# Substitutions in a nanobody against a Pseudomonas DUF3606 protein

The target is a DUF3606 domain-containing protein from Pseudomonas.

Target sequence: MSDERIEDCDQARYHAQLAEQLGITLEELEEWMVDEEELLDDAGHITGHAVHFLKSIPLDLRARVRGMAGEYTAHTGVVPLDEV

Starting nanobody, numbered sequentially rather than by an antibody scheme: QVQLVETGGGLVQTGGSLRLSCKASGRTLRIRAEGWFRQAPGKERDFVAKIYVRTGYATYADSVKGRFTISRDNASNMVYLLMNNLKPEDTAVYYCAAGAVRDDSGYWDEQEYYWGQGTQVTVSS

Co-folded model of the target and the binder:
């Protein structure tokens, strides 16, 4: 990581933790995720994440994703990096 | 309702550089990620690079990592792909793509997934 920014390293780890909860590889997540959003309680604490996929996601990959909450959205719980 | 227009393709020799540009235009667009894909003749369309608008985080296919750089100018809705040290295997039609969400309701709509028409990149030996 000698040439990478610290923020970029943290984002890659964050995506890896999301991928782990979703039951897919980091490479699969990075190819098919279009965005992720924090799920917050009324006090502003993170309770999980909503992960949004491209509509072109392969059906066999989508079938392996844990936590699907819509046709192209999955939810995770908190991940280790949520704890600051 | 959203139009994506690629420019900057062309013919370049091995080891050369090109910069592709993608302009998103149209009304009421909440783009969440933008990226580049490419398709060589007789092959499937392959992922090249993506940038997430909210965080600015960029990710790349292994075959281009270290050679290509994606960047975004949020003020103009321009996305760029700087391609250095080009190789003949980079020859393809390059497509800009944008993933957007529906309004503040948070539902993702199938019709908010948009593609450009593509620009040809040819790398000669």
């Amino acid at each position: 990581m000698s040439d990478e920014r610290i923020e970029d390293c943290d984002q890659a780890r964050y995506h890896a933790q999301l991928a782990e909860q979703l039951g897919i590889t980091l490479e699969e997540l990075e190819e098919w995720m279009v965005d992720e959003e924090e799920l917050l309680d009324d006090a502003g604490h993170i309770t999980g994440h909503a992960v949004h996929f491209l509509k072109s996601i392969p059906l066999d990959l989508r079938a392996r994703v844990r936590g699907m909450a819509g046709e192209y959205t999955a939810h995770t719980g908190v991940v280790p990096l949520d704890e600051v | 309702q959203v139009q994506l227009v690629e420019t900057g393709g062309g013919l370049v020799q091995t080891g050369g550089s090109l910069r592709l540009s993608c302009k998103a235009s149209g009304r009421t667009l909440r783009i969440r990620a933008e990226g580049w894909f490419r398709q060589a003749p007789g092959k499937e369309r392959d992922f090249v690079a993506k940038i997430y608008v909210r965080t600015g985080y960029a990710t790349y296919a292994d075959s281009v990592k270290g050679r290509f750089t994606i960047s975004r100018d949020n003020a103009s809705n321009m996305v760029y792909l700087l391609m250095n040290n080009l190789k003949p295997e980079d020859t393809a039609v390059y497509y800009c793509a944008a993933g957007a969400v529906r309004d503040d309701s948070g539902y993702w709509d199938e019709q908010e997934y948009y593609w450009g028409q593509g620009t040809q990149v040819t790398v000669s030996s």

Every structure and every effect on binding described here is a computational prediction, not a measurement.

## The base of CDR3 and the CDR2 face

Would changing binder Gly99 to Ala make the nanobody bind any differently?

Result: Yes, it is predicted to bind more strongly. Gly99, at the start of CDR3, only grazes Val34 on a target strand, whereas alanine packs against it. The added methyl group probably fills a small hydrophobic gap. Ala99 joins the parent sequence, the best design so far, from which each new mutant is made.

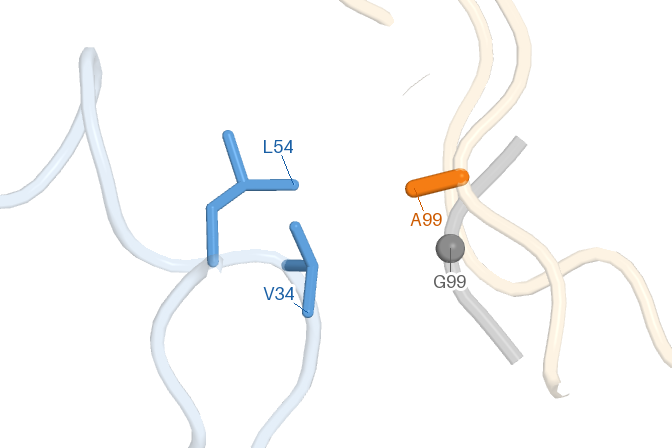
Gly99 to Ala near target Val34 and Leu54, with the old side chain gray, the new one orange and target residues blue. Each close-up shows one of several predicted models, with close polar atoms joined by dashes; the text follows the consensus of the predictions, so the two can differ.

What is the consequence for binding of Tyr57 to His together with Asp109 to Ser?

Result: Greatly reduced predicted binding. In the parent sequence, Tyr57 of CDR2 lies against the target's helical Gln11, Ala12 and His15. Asp109 of CDR3 touches target Tyr72, close to the like-charged target Glu71. The mutant has no reliable placement on the target. A smaller, more polar ring at 57 may cost more than relieving the repulsion gains, but neither substitution is isolated.

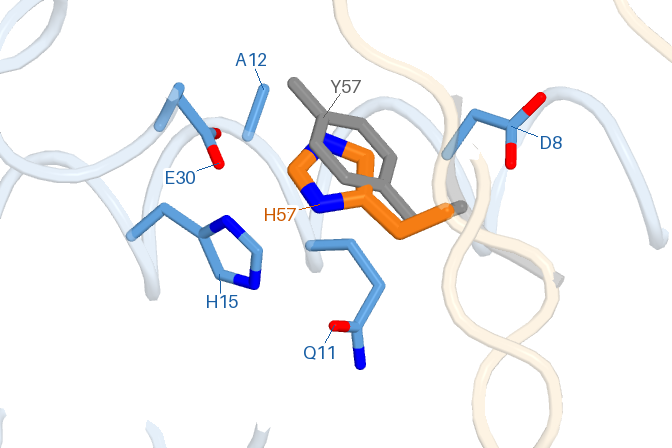
Tyr57 to His near target Gln11, Ala12 and His15.

Does Thr55 to Asn make the nanobody a weaker binder?

Result: Yes, weaker in the prediction. Thr55 in CDR2 brushes target Gln11 and Glu36. Asparagine gains a hydrogen bond to that glutamine, but elsewhere binder Glu112 loses its packing against target Lys55. The new bond apparently does not repay its costs, so Thr55 stays.

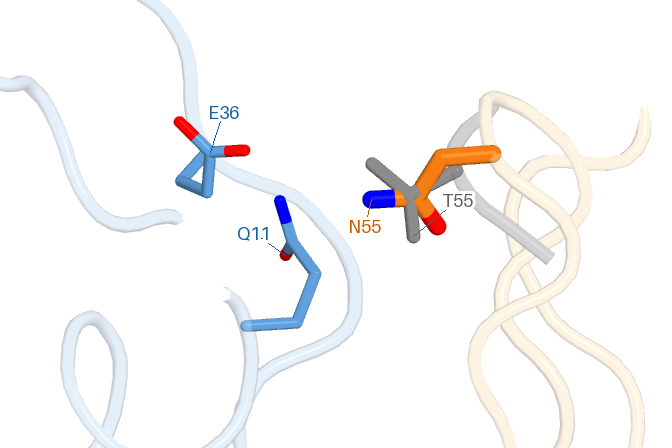
Thr55 to Asn near target Gln11 and Glu36.

How would you describe the impact of Lys50 to Gly with Tyr57 to Arg?

Result: Strongly negative, as modelled. Lys50 in CDR2 donates hydrogen bonds to the target backbone at Glu30, Glu31 and Met33, where a helix ends. Glycine cannot supply these, and arginine replaces the flat ring at 57 with a flexible, charged chain. Either could explain why no dependable complex emerges.

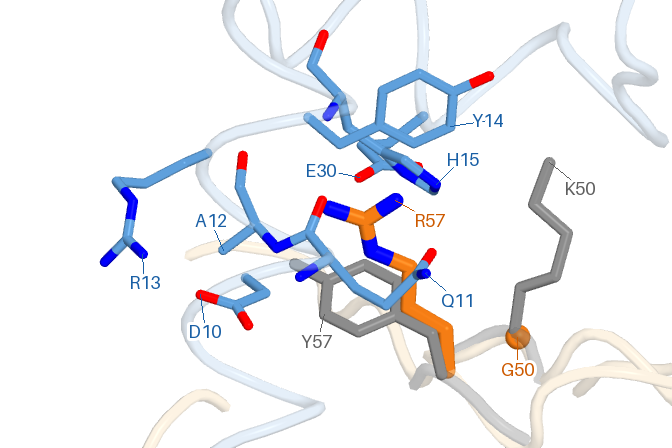
Tyr57 to Arg and Lys50 to Gly, with target Gln11, Ala12, His15 and Glu30.

Is Tyr57 to Pro with Thr59 to Asn neutral as far as binding goes?

Result: No, it is predicted to be highly detrimental. Proline removes the ring covering the target helix and may distort CDR2, while asparagine alters a side chain that rests on target Glu30. The mutant's position is uncertain, and the two effects cannot be separated.

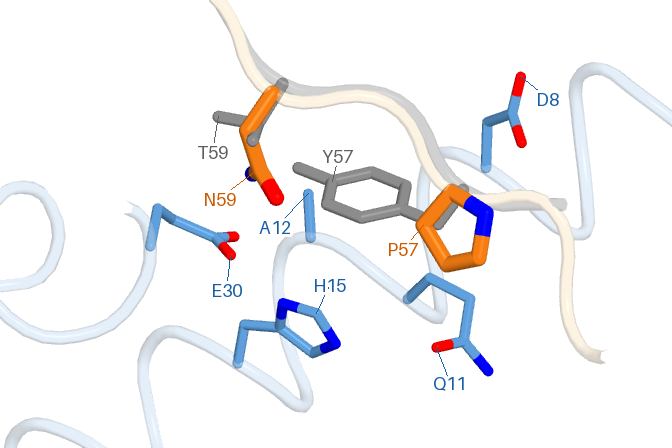
Tyr57 to Pro and Thr59 to Asn, with target Gln11, Ala12, His15 and Glu30.

## Around the target's strands and the Lys55 loop

Would Tyr113 to Asn bind any differently from the parent sequence?

Result: Yes, it is expected to bind more weakly. Tyr113 in CDR3 packs against target Leu54, while the shorter asparagine only skims target Leu54, Lys55 and Ser56. Hydrogen bonds rearrange around binder Tyr52, Tyr57 and Gln111, and Gln111 leaves target Val34. Poorer coverage of the leucine is a plausible cause.

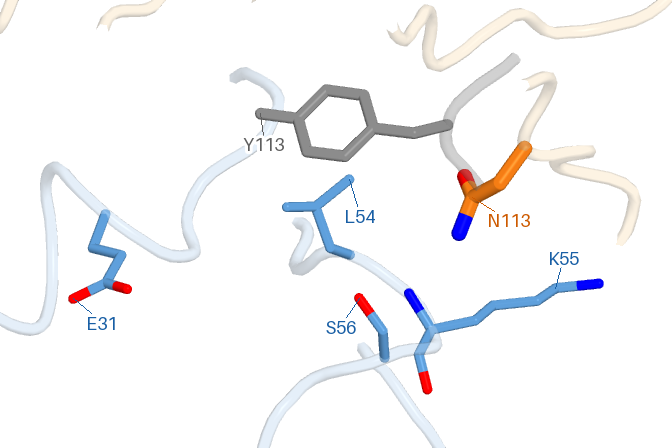
Tyr113 to Asn near target Leu54, Lys55 and Ser56.

How would you summarise the effect of Tyr52 to Phe with Gln111 to Arg?

Result: Greatly enhanced predicted binding. Phe52 in CDR2 keeps the ring's contacts with target His15, Met33 and Val34. It gives up hydrogen bonds to target Glu30 and the Met33 backbone, and packs against that glutamate instead. Binder Tyr57 and Thr59 now hydrogen-bond to target Glu30.

In CDR3, Arg111 keeps the backbone hydrogen bond with target Lys55. It trades glutamine's contact with target Val34 for packing against target His52 and Tyr72, plus hydrogen bonds to target His52, Thr73 and the Tyr72 backbone. Binder Trp108 loses contact with target Asp35. The less polar ring, arginine's longer reach or both may account for the gain. Both substitutions enter the parent sequence.

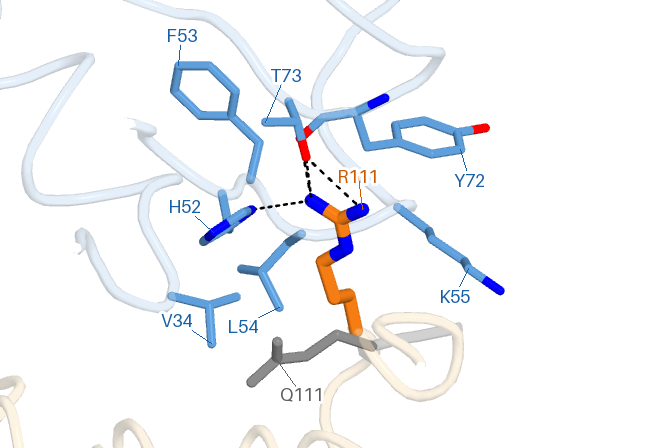
Gln111 to Arg near target Val34, His52, Lys55, Tyr72 and Thr73.

Does Lys50 to His with Arg111 to Ser weaken the binder?

Result: Yes, predicted binding is far weaker. Histidine probably cannot reproduce lysine's bonds to the target backbone, and serine is too short to follow arginine toward target His52 and Tyr72. With no trustworthy bound structure and two substitutions, the share of each is unknown.

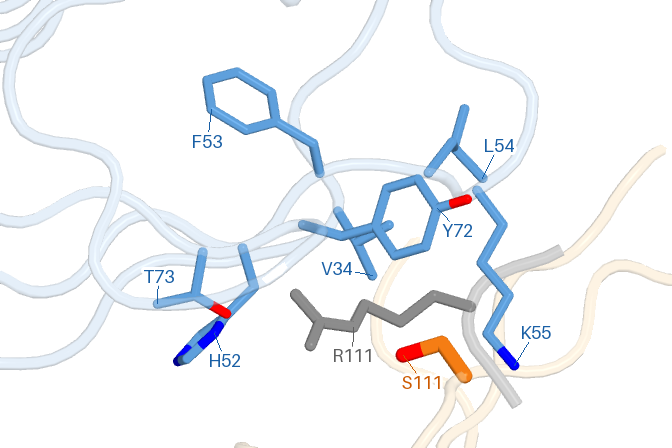
Arg111 to Ser near target His52, Lys55, Tyr72 and Thr73.

## CDR2 and the target's acidic side chains

What impact does Arg54 to Tyr with Tyr57 to Asn have on binding?

Result: A large negative one, by computation. Arg54 forms salt bridges with target Asp35 and Glu36 and hydrogen-bonds to the latter's backbone. Tyrosine lacks the complementary charge, and Asn57 lacks the ring that covers the target helix. The mutant finds no convincing placement, possibly because of both losses.

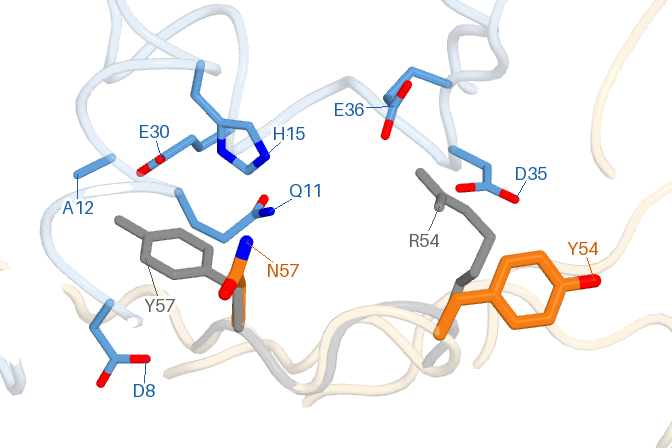
Arg54 to Tyr and Tyr57 to Asn, with target Gln11, His15, Glu30, Asp35 and Glu36.

Is Thr59 to Glu a neutral change?

Result: No, it is computed to be very detrimental. Thr59 touches target Glu30 and hydrogen-bonds to it. Glutamate would bring a longer, negatively charged side chain up to that carboxylate, and repulsion is a likely reason that no clear binding mode remains.

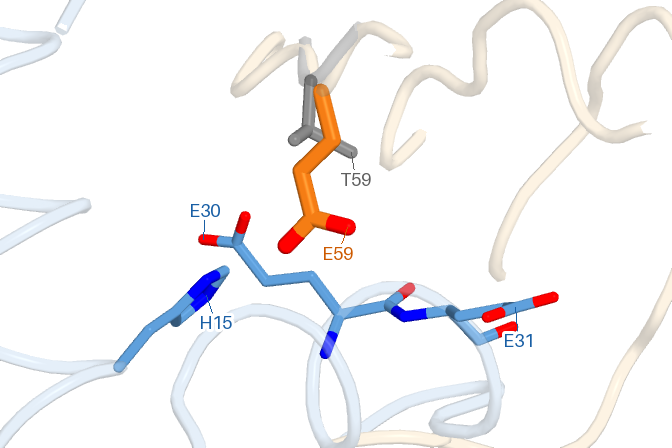
Thr59 to Glu near target His15, Glu30 and Glu31.

Would Tyr57 to Phe leave the nanobody binding any differently?

Result: No, predicted binding is essentially the same. Phenylalanine loses the hydrogen bond to target Glu30 but still packs against target Gln11, Ala12, His15 and Glu30. This suggests that the ring matters and the hydroxyl is dispensable. The parent sequence keeps Tyr57.

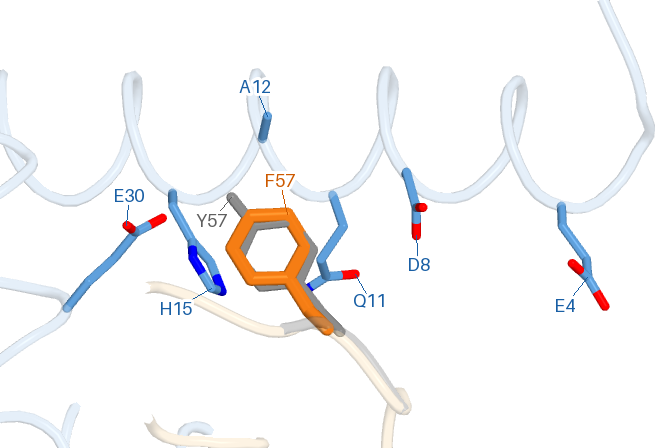
Tyr57 to Phe near target Gln11, Ala12, His15 and Glu30.

What follows for binding from Arg54 to Asn with Tyr113 to Phe?

Result: Sharply reduced binding is predicted. Asn54 loses the salt bridges to target Asp35 and Glu36 and makes no lasting contact, while Phe113 still rests on target Leu54. The binder shifts, Phe52 leaves target Glu30, and Arg111 loses its bonds to the target backbone at Lys55 and Tyr72. The contacts point toward the lost charge at 54, although that substitution is not tested alone.

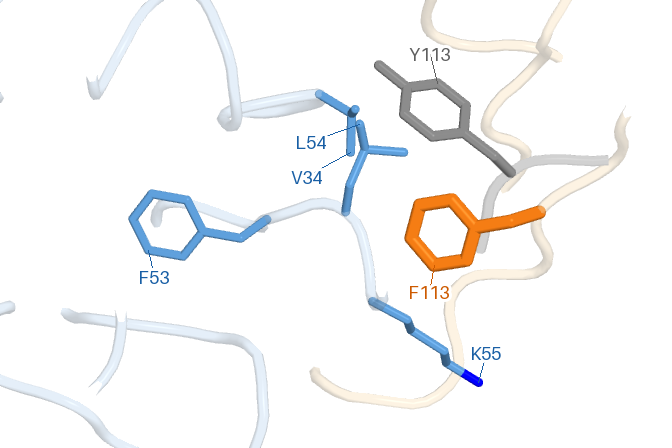
Tyr113 to Phe near target Val34, Leu54 and Lys55.

Does Phe52 to Asn make this a weaker binder?

Result: Yes, much weaker in the model. Phe52 sits among target His15, Glu30, Met33 and Val34, where helices and a strand meet. A small polar amide probably leaves this space unfilled, and the mutant cannot be placed reliably.

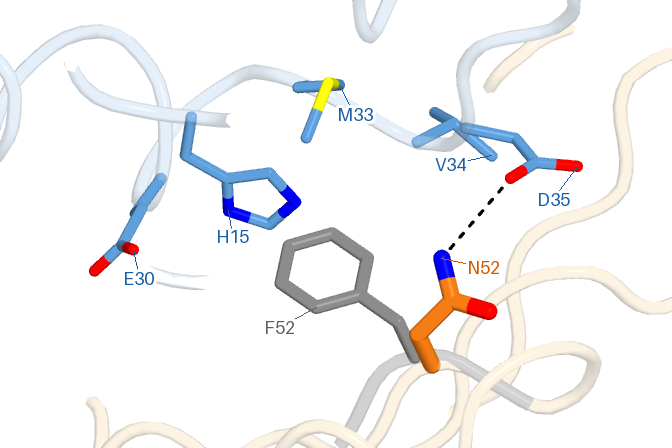
Phe52 to Asn near target His15, Glu30, Met33 and Val34.

## The CDR3 flank and the helix contact

How would you describe the impact of Asp109 to Tyr with Glu112 to Arg?

Result: Strongly negative, according to the prediction. The backbone of Asp109 hydrogen-bonds to target Lys55, and Glu112 packs against the same lysine. Removing two acids and adding a positive charge nearby may repel it, or the added bulk may disturb CDR3. No well-defined complex is available to settle this.

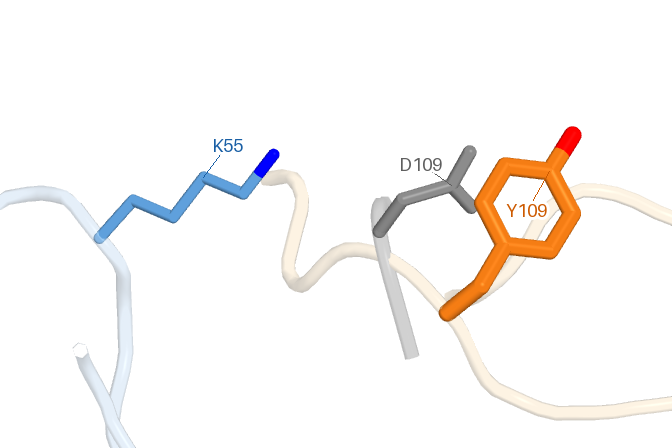
Asp109 to Tyr near target Lys55.

Is Tyr113 to Glu neutral for binding?

Result: Yes, it is predicted to be about neutral. Glutamate keeps the contact with target Leu54, adds packing on target Lys55, and hydrogen-bonds to target Ser56 and that loop's backbone. Binder Lys50 and Trp108 gain packing, while Arg111 and Glu112 lose contacts. Gains and losses appear to cancel, and Tyr113 stays. Unlike asparagine, glutamate still covers the leucine, so reach may matter more here than aromaticity.

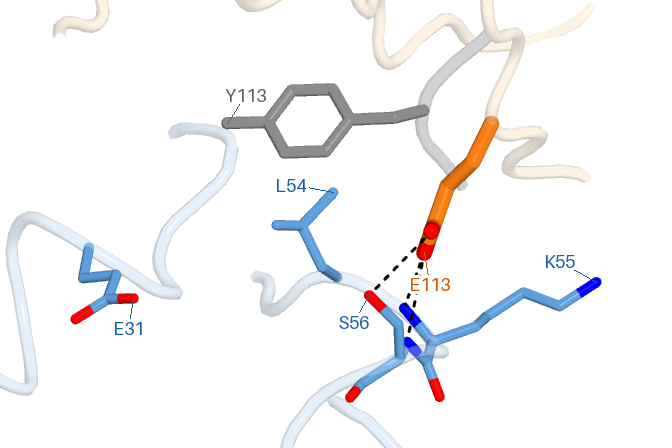
Tyr113 to Glu near target Leu54, Lys55 and Ser56.

Would Tyr57 to Asn, on its own, bind any differently from the parent sequence?

Result: Yes, it is predicted to bind far more weakly. Without the ring against target Gln11, Ala12, His15 and Glu30, no credible bound arrangement appears. Since phenylalanine is tolerated, lost packing is the likely cause. This substitution could also suffice to explain the earlier mutant that paired it with Arg54 to Tyr.

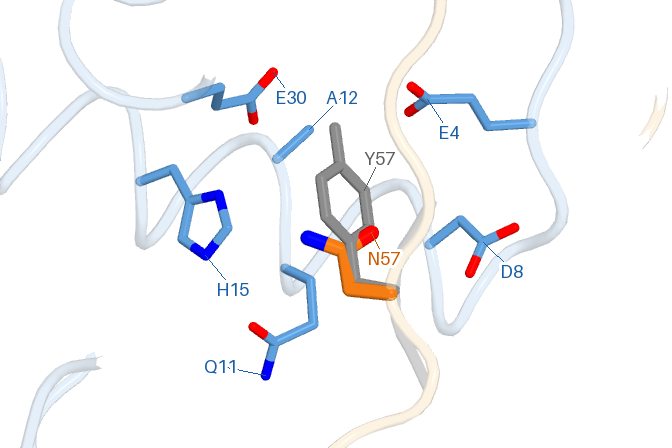
Tyr57 to Asn near target Gln11, Ala12, His15 and Glu30.

What is the binding consequence of Trp108 to Tyr?

Result: Enhanced predicted binding. Neither the parent's tryptophan nor the new tyrosine holds a consistent target contact at this CDR3 position, and binder Arg54 loses its salt bridge to target Asp35. The contacts do not explain the gain. Tyr108 is carried forward.

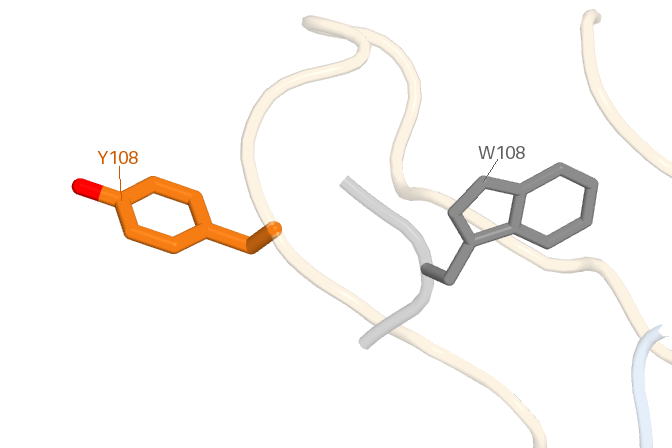
Trp108 to Tyr, with no target residue close enough to be drawn.

## The whole interface

The best design carries Tyr52 to Phe, Gly99 to Ala, Trp108 to Tyr and Gln111 to Arg. It is predicted to bind far better than the starting nanobody, with a confidently modelled interface.

Final sequence: QVQLVETGGGLVQTGGSLRLSCKASGRTLRIRAEGWFRQAPGKERDFVAKIFVRTGYATYADSVKGRFTISRDNASNMVYLLMNNLKPEDTAVYYCAAAAVRDDSGYYDEREYYWGQGTQVTVSS

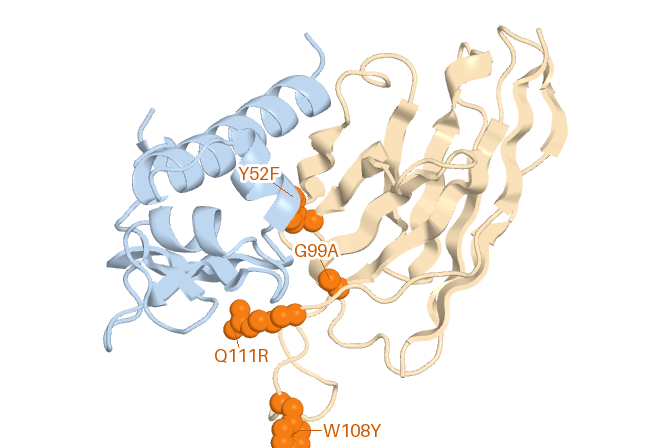
The final complex, with the target pale blue, the binder pale orange and side chains that differ from the start as orange spheres.

The predictions favor a binder that surrounds target Val34 with close packing, supplied here by Arg32, Ala33, Phe52 and the small methyl group of Ala99. They favor a tyrosine or phenylalanine ring at binder position 57 against the target helix, and a side chain at 113 long enough to cover target Leu54.

Around this packing, the favored chemistry complements an acidic surface. Binder Arg32 and Arg54 pair with target Asp35 and Glu36 respectively, binder Lys50 bonds to the backbone at the end of a target helix, and binder Thr59 offers a neutral hydroxyl to target Glu30. Binder Arg111 lies against target His52, although its benefit is seen only together with Phe52, and Tyr108 is favored for no evident structural reason.

The clearest things to avoid are an acid at binder position 59 and asparagine at 52, 55, 57 or 113. Mutants that replace Lys50, Arg54 or the Asp109 and Glu112 pair also have much weaker predicted binding, though that evidence comes only from paired substitutions.